# Shaping a minibinder for an AIG2-like protein

The target is a gamma-glutamylcyclotransferase AIG2-like domain-containing protein from Bacteroidota. Its binding site combines glycine-rich loops with aromatic and acidic side chains.

Target sequence, possibly a single domain: MKDLQSMPALIIYGSLAPGESNHSVMDSIKGEWQKAIIKGKLEEGGWGSSLGYHGFILMPKDQAETINCYVLFSDDLTANWDYLDEFEGDGYTRIQTEYELENGEKGTGFIYALKQ

Starting 76-residue minibinder: SETEREIARLTAEMDRELAALERRFAEDGGMTEKQFVRARVEILLEYARRFKKLPLTPAQRERTSRLVHEQAGMHP

Computed backbone of the complex, before any changes:
Amino acid sequence: MKDLQSMPALIIYGSLAPGESNHSVMDSIKGEWQKAIIKGKLEEGGWGSSLGYHGFILMPKDQAETINCYVLFSDDLTANWDYLDEFEGDGYTRIQTEYELENGEKGTGFIYALKQ
Amino acid sequence: SETEREIARLTAEMDRELAALERRFAEDGGMTEKQFVRARVEILLEYARRFKKLPLTPAQRERTSRLVHEQAGMHP
């Protein structure tokens, strides 16, 4: 059984998530999907608001909100960062933040945050 | 300007390719939803690359990025 916490991790909260409109884009990236939460804020801004999507923004912990998301654990992420950066576009920047899985395990993963 | 003319030309080409793909998907016969989503993303990313080759101002860069990424809901 592979330890997921040792794998690269991408936090997904929008259209690439399981059940969302662009999820099939991720079919070529082999990995394990887990439900999770992150702390921060979803800001309505940029070009995503017309479709109901928001951008993630880091917040101080006393101002942060709980956001439901998924984490994709995958050794294939390293080879696909350039593609994913291209898919998300210049309105987002890839940063790291802490997630918490449903079982309470915490870790750090990459997330596309709204560029300020 | 020449750059604005080129943006308009590429936008029109992209819209024609997307419309053709949508017609193919709307016709019965073999294109699955997954195939459609992937093909649409490939068209959009190709035009994103073409826009980036132009000498864009910051405002033009934001506008062309929005033209591409909002059309398919390509947000995290």

All structures and outcomes here are computed, not measured, and real binding may differ. Each variant adds mutations to the template, meaning the best design so far.

## The tail and the helices before it

Do Arg38Lys and His75Phe improve or worsen binding? Neither; they are predicted to be about neutral. In the binder's second helix, Lys38 gives up arginine's salt bridge to target Asp27 and hydrogen bond to target Ser24. In the tail, Phe75 keeps histidine's contacts with target Ser15 and Tyr53. The arginine's bonds seem dispensable.

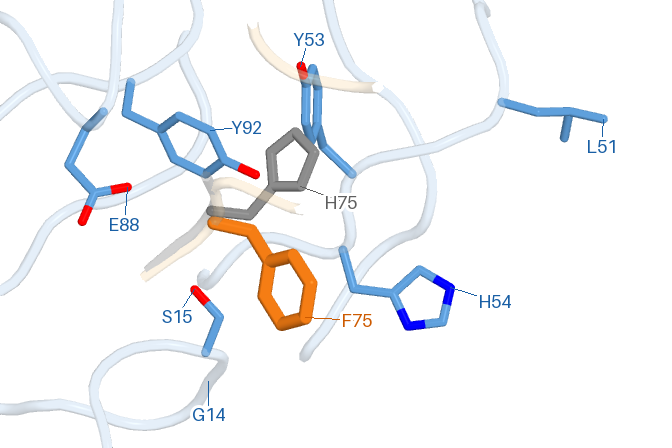
His75Phe, with the old side chain gray, the new one orange, and target residues including Ser15 and Tyr53 blue. Here and below, any dashes link polar atoms that lie close in one sampled model; the description keeps to bonds found in a majority of the models.

Is the target held more firmly with Asp15Ser and His75Phe? No, about as firmly in the prediction, so the template stays. Binder position 15 makes no lasting contact either way, and Phe75 rests on target Gly48 and Tyr53 as histidine does.

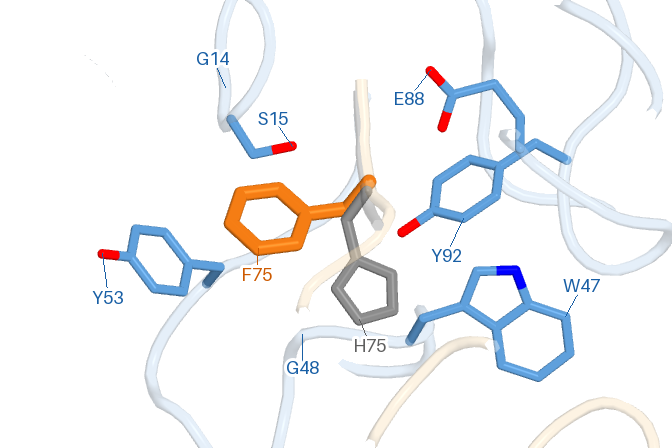
His75Phe beside target Ser15, Gly48 and Tyr53.

What do Arg38Phe and Arg49Ala do to the interaction? They are expected to loosen it greatly, leaving no reliable placement for the binder. The original arginines pair with target Asp27 and Glu86, respectively. Since losing the first bridge is tolerated above, Arg49Ala is the likelier cause.

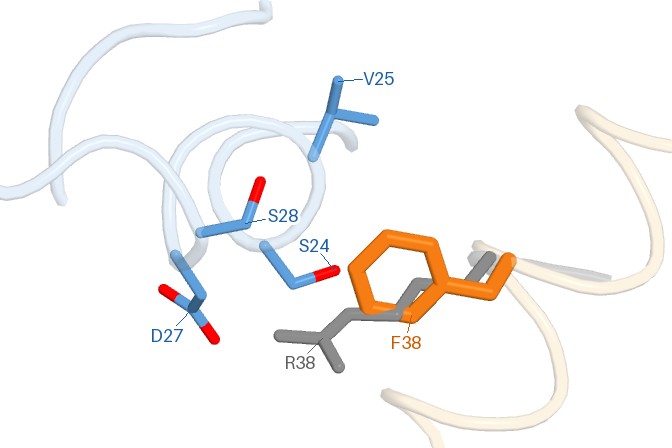
Arg38Phe near target Ser24 and Asp27.

## Around target Glu86 and Phe87

Do His69Asp and Glu70Arg help or harm binding? They harm predicted binding badly, and the binder's position becomes uncertain. In the template's third helix, His69 hydrogen-bonds to the backbone of target Glu86 and Phe87, while Glu70 lies against target Trp47. Aspartate may be repelled by that acidic stretch.

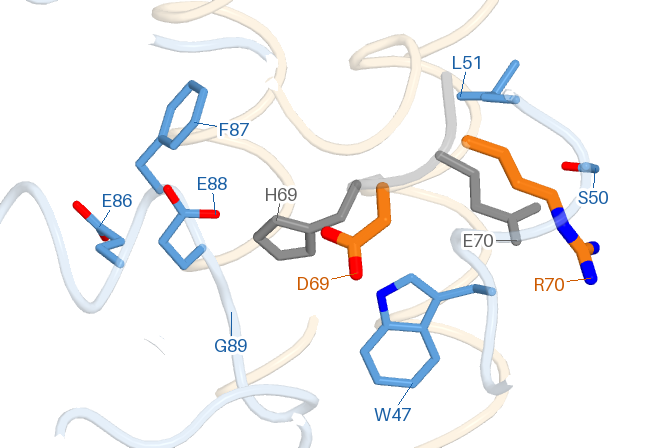
His69Asp and Glu70Arg, overlaid on the template's pose, near target Trp47 and Glu86.

Would Arg49Glu and Pro76Met give a firmer hold? No, a far weaker one is predicted, with no dependable arrangement. Glu49 would put like charges together at target Glu86. The binder also loses the proline that nestles among target Tyr13, Glu88, Tyr92 and Tyr112. Either change could be responsible.

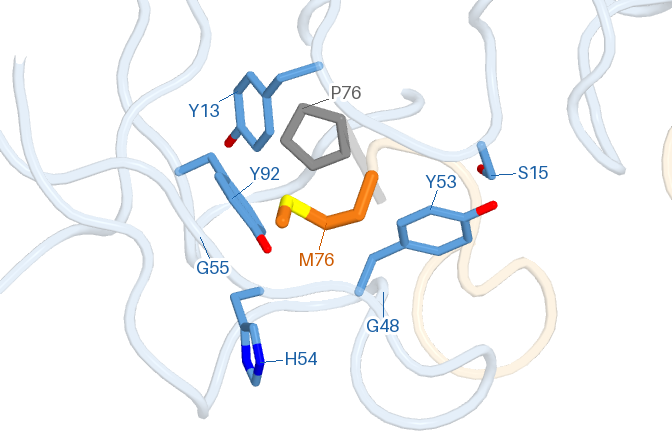
Pro76Met near target Tyr13 and Tyr92.

How do Arg49Phe and His75Leu affect the interaction? They loosen it sharply in the model, which cannot place the binder with confidence. Phenylalanine cannot form the salt bridge to target Glu86, and leucine offers no ring to target Tyr53. Replacing Arg49 again looks costly, though it is not changed alone.

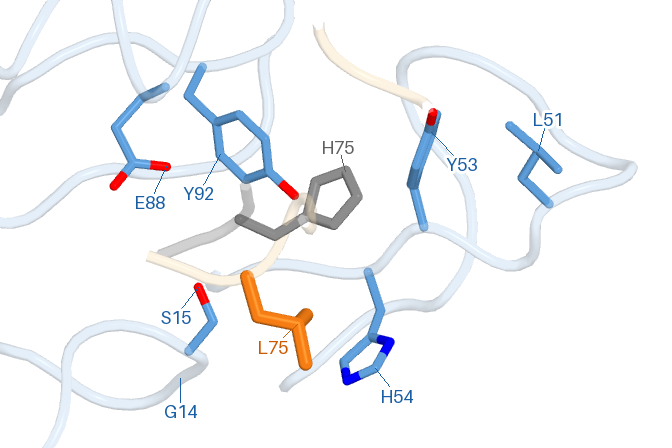
His75Leu near target Ser15 and Tyr53.

Is binding better or worse with Leu45Arg and Glu70Asp? Much worse, by prediction, and no trustworthy complex emerges. Leu45 normally rests on target Tyr83 and Glu86, where a charged replacement may fit poorly. The shorter Asp70 may also fall short of target Trp47.

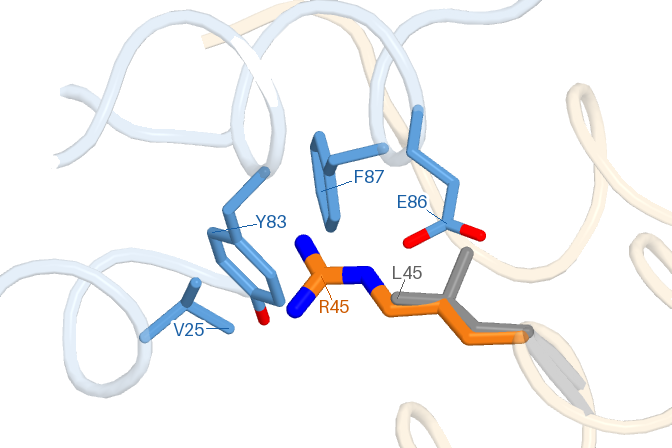
Leu45Arg, overlaid on the template's pose, near target Tyr83 and Glu86.

Do Val41Asn and His75Asn secure the target more firmly? No, far less firmly in the model, with the docking unresolved. Val41 originally touches target Phe87, and His75 touches target Gly48 and Tyr53. Small polar amides probably suit these aromatic surfaces poorly.

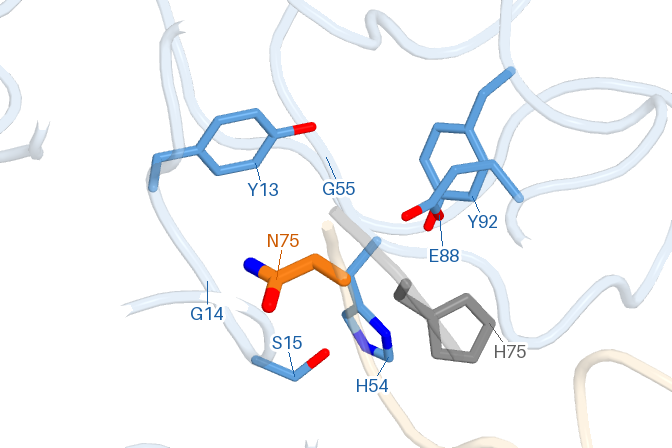
His75Asn near target Gly14, Ser15 and Tyr92.

## The target's loops and their neighbors

What happens to the interaction with Leu44Gly and His75Phe? It is predicted to tighten greatly, and this variant becomes the template. Phe75 keeps histidine's partners and also reaches target Trp47 and Leu51. Binder Ser65 and Arg66 gain hydrogen bonds to target Asp90 and Gly45, while binder Arg38, Ala72 and Gly73 lose hydrogen bonding.

Neither leucine nor glycine at binder position 44 steadily touches the target. Because His75Phe is neutral in its earlier pairings, removing the leucine may let the binder settle differently, but neither mutation is tested alone.

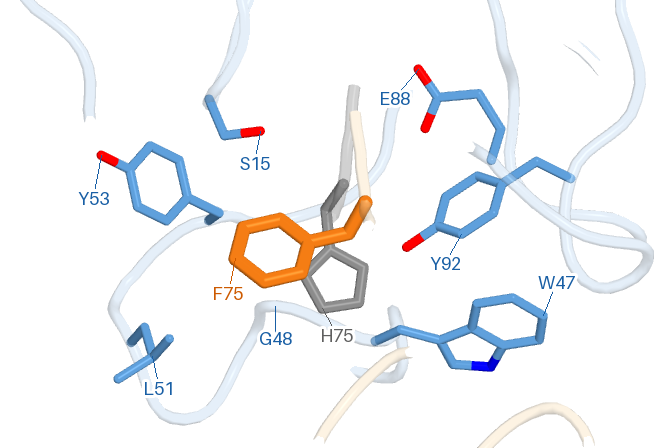
His75Phe among target Trp47, Leu51 and Tyr53.

Do His69Glu and Gly73Pro improve or worsen binding? They greatly worsen it in the prediction, which finds no convincing placement. Glutamate brings negative charge toward target Glu86 and Glu88. Proline restricts the tail and lacks a backbone NH, which may disrupt the hydrogen bond from Gly73 to target Asn22.

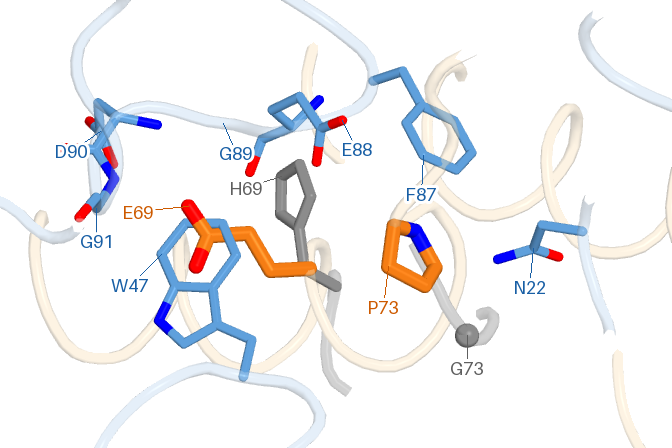
His69Glu and Gly73Pro, overlaid on the template's pose, near target Asn22 and Phe87.

Is the hold firmer with Arg40Gln and His69Glu? No, it is computed to be far weaker. Gln40 loses only a glancing contact with target Asn22. Glu69, however, trades histidine's bonds to the backbone of target Glu86 and Phe87 for bonding to target Gly89, which suggests that His69 matters.

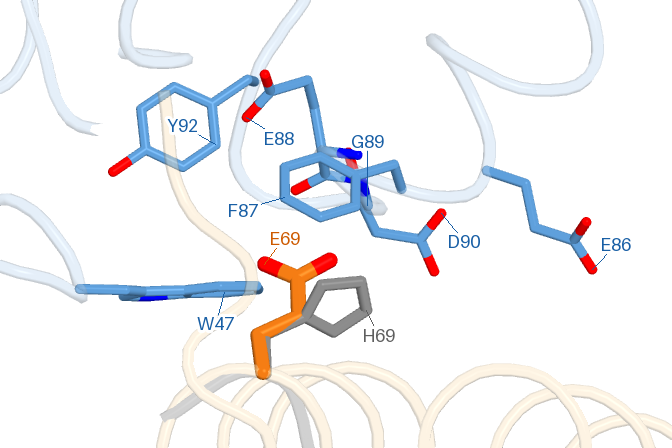
His69Glu beside target Glu86, Phe87 and Gly89.

What do Phe75Val and Pro76Ile do to the interaction? They are expected to loosen it. Val75 no longer reaches target Trp47 or Leu51, and Ile76 gains target Tyr53 but loses target Glu88 and Tyr112. Backbone bonds to target Ser15 survive, perhaps limiting the damage.

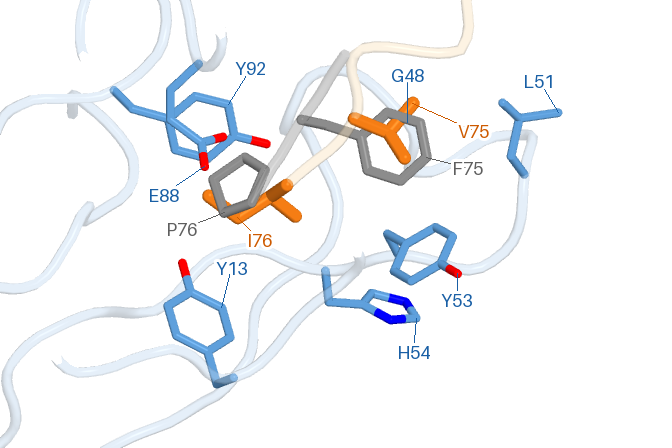
Phe75Val and Pro76Ile among target Tyr13, Tyr53 and Tyr92.

Do Val37Met and Met74Leu help or harm binding? They harm predicted binding severely. Binder position 37 only grazes the target either way, and Leu74 meets target Phe87 as methionine does. Binder Ser65 and Arg66 lose their bonds to target Asp90 and Gly45, but the local contacts do not explain why.

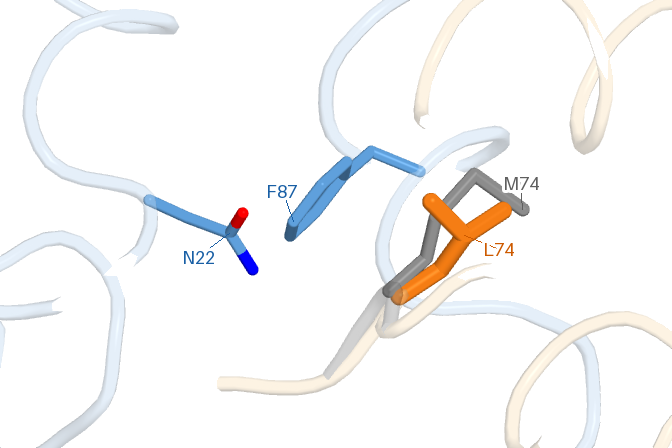
Met74Leu beside target Asn22 and Phe87.

## The binder's second and third helices

Would Arg38Lys and Arg50Ala hold the target more firmly? Yes, more firmly according to the model, and both mutations join the template. Neither position has a lasting target contact before or after, so the contacts leave this gain unexplained.

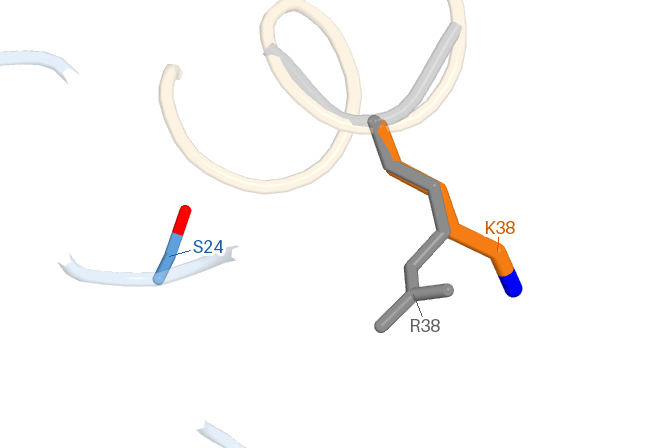
Arg38Lys near target Ser24.

How do Arg66Tyr and Met74Trp affect the interaction? They are predicted to loosen it greatly. Arg66 bonds to the backbone of target Gly45 and Gly46 and leans on target Trp47, whereas Tyr66 moves to target Leu51, Gly52 and Tyr53. Trp74 still touches target Phe87, but the binder shifts, possibly to accommodate the bulky rings.

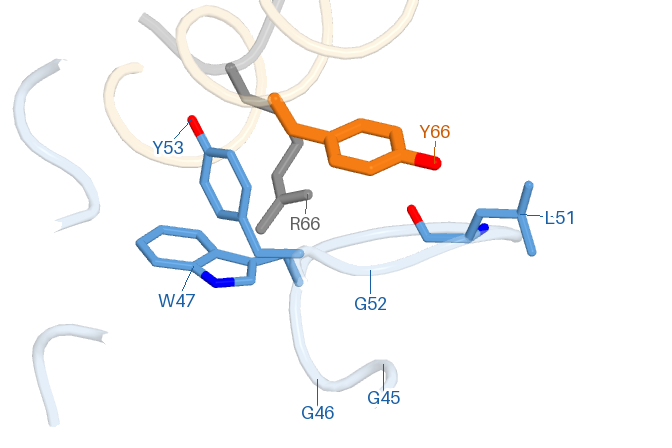
Arg66Tyr near target Trp47, Leu51 and Tyr53.

Is binding better or worse with Leu45Tyr and Glu70Ala? Far worse, in the model. Tyr45 adds hydrogen bonds to the backbone of target Tyr83 and Phe87, yet Ala70 loses target Trp47 and binder Arg49 no longer lies against target Glu86. The added bonds apparently do not repay the disturbed packing.

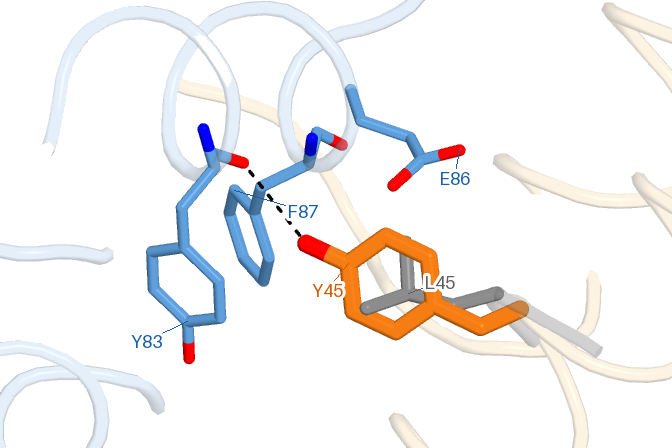
Leu45Tyr beside target Tyr83, Glu86 and Phe87.

Do Val41Met and Arg66Gln give a firmer hold? No, a weaker one is expected. Met41 extends beyond target Phe87 to Val25 and Tyr83, perhaps displacing binder Leu45, which loses that tyrosine. Gln66 keeps target Trp47 but lacks arginine's bonds to target Gly45 and Gly46.

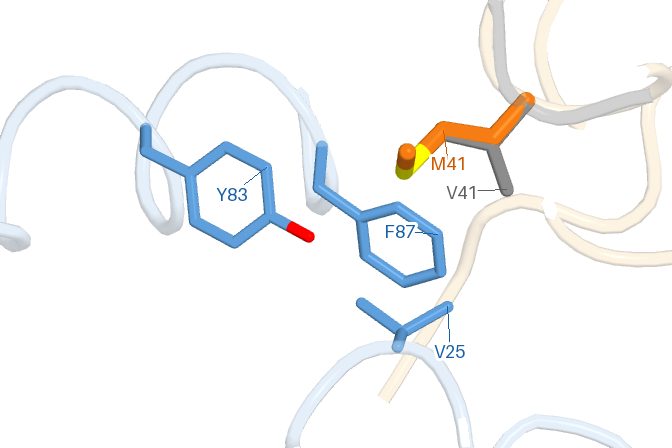
Val41Met among target Val25, Tyr83 and Phe87.

What do Leu45Arg and Glu70Arg do to the interaction? They loosen it sharply in the prediction. Arg45 keeps leucine's partners and adds a salt bridge to target Glu86, but binder Arg49 stops packing there, suggesting competition. Arg70 only brushes target Trp47, and binder Ser65 loses contact with that ring.

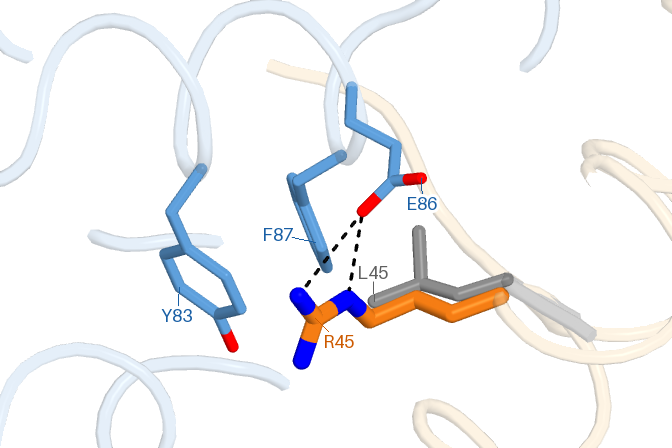
Leu45Arg beside target Tyr83, Glu86 and Phe87.

## The whole interface

The best design carries Arg38Lys, Leu44Gly, Arg50Ala and His75Phe. It has a confidently modelled interface and is predicted to bind far better than the start.

Its sequence: SETEREIARLTAEMDRELAALERRFAEDGGMTEKQFVKARVEIGLEYARAFKKLPLTPAQRERTSRLVHEQAGMFP

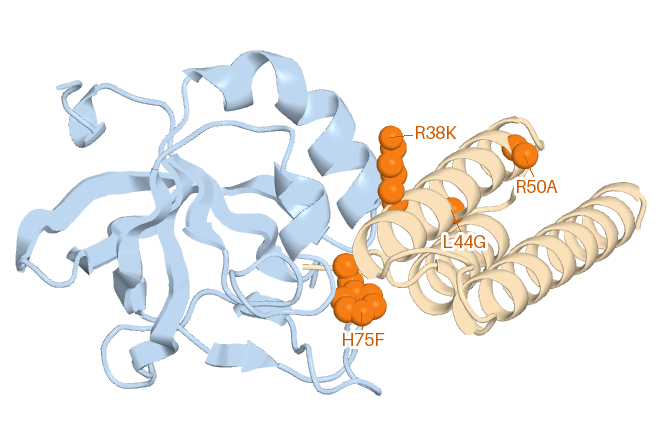
The final complex, with the target pale blue, the binder pale orange and the mutated side chains as orange spheres.

In the binder's second helix, the predictions favor modest hydrophobic side chains, Val41 and Leu45, against target Phe87 and Tyr83, with Arg49 pairing with target Glu86. In the third, they favor Ser65, Arg66 and His69 as hydrogen-bond partners, gathered with Glu70 around target Trp47. The preferred tail has a flexible Gly73, Met74 against target Phe87, an aromatic Phe75, and Pro76 among the target's tyrosines.

Since the mutations come in pairs, individual roles remain inferences. The predictions argue against acids at binder position 69, replacing Arg49 or Arg66, and enlarging Leu45, even when new bonds appear. They also favor exploring beyond the contact surface, as both gains include a mutation there.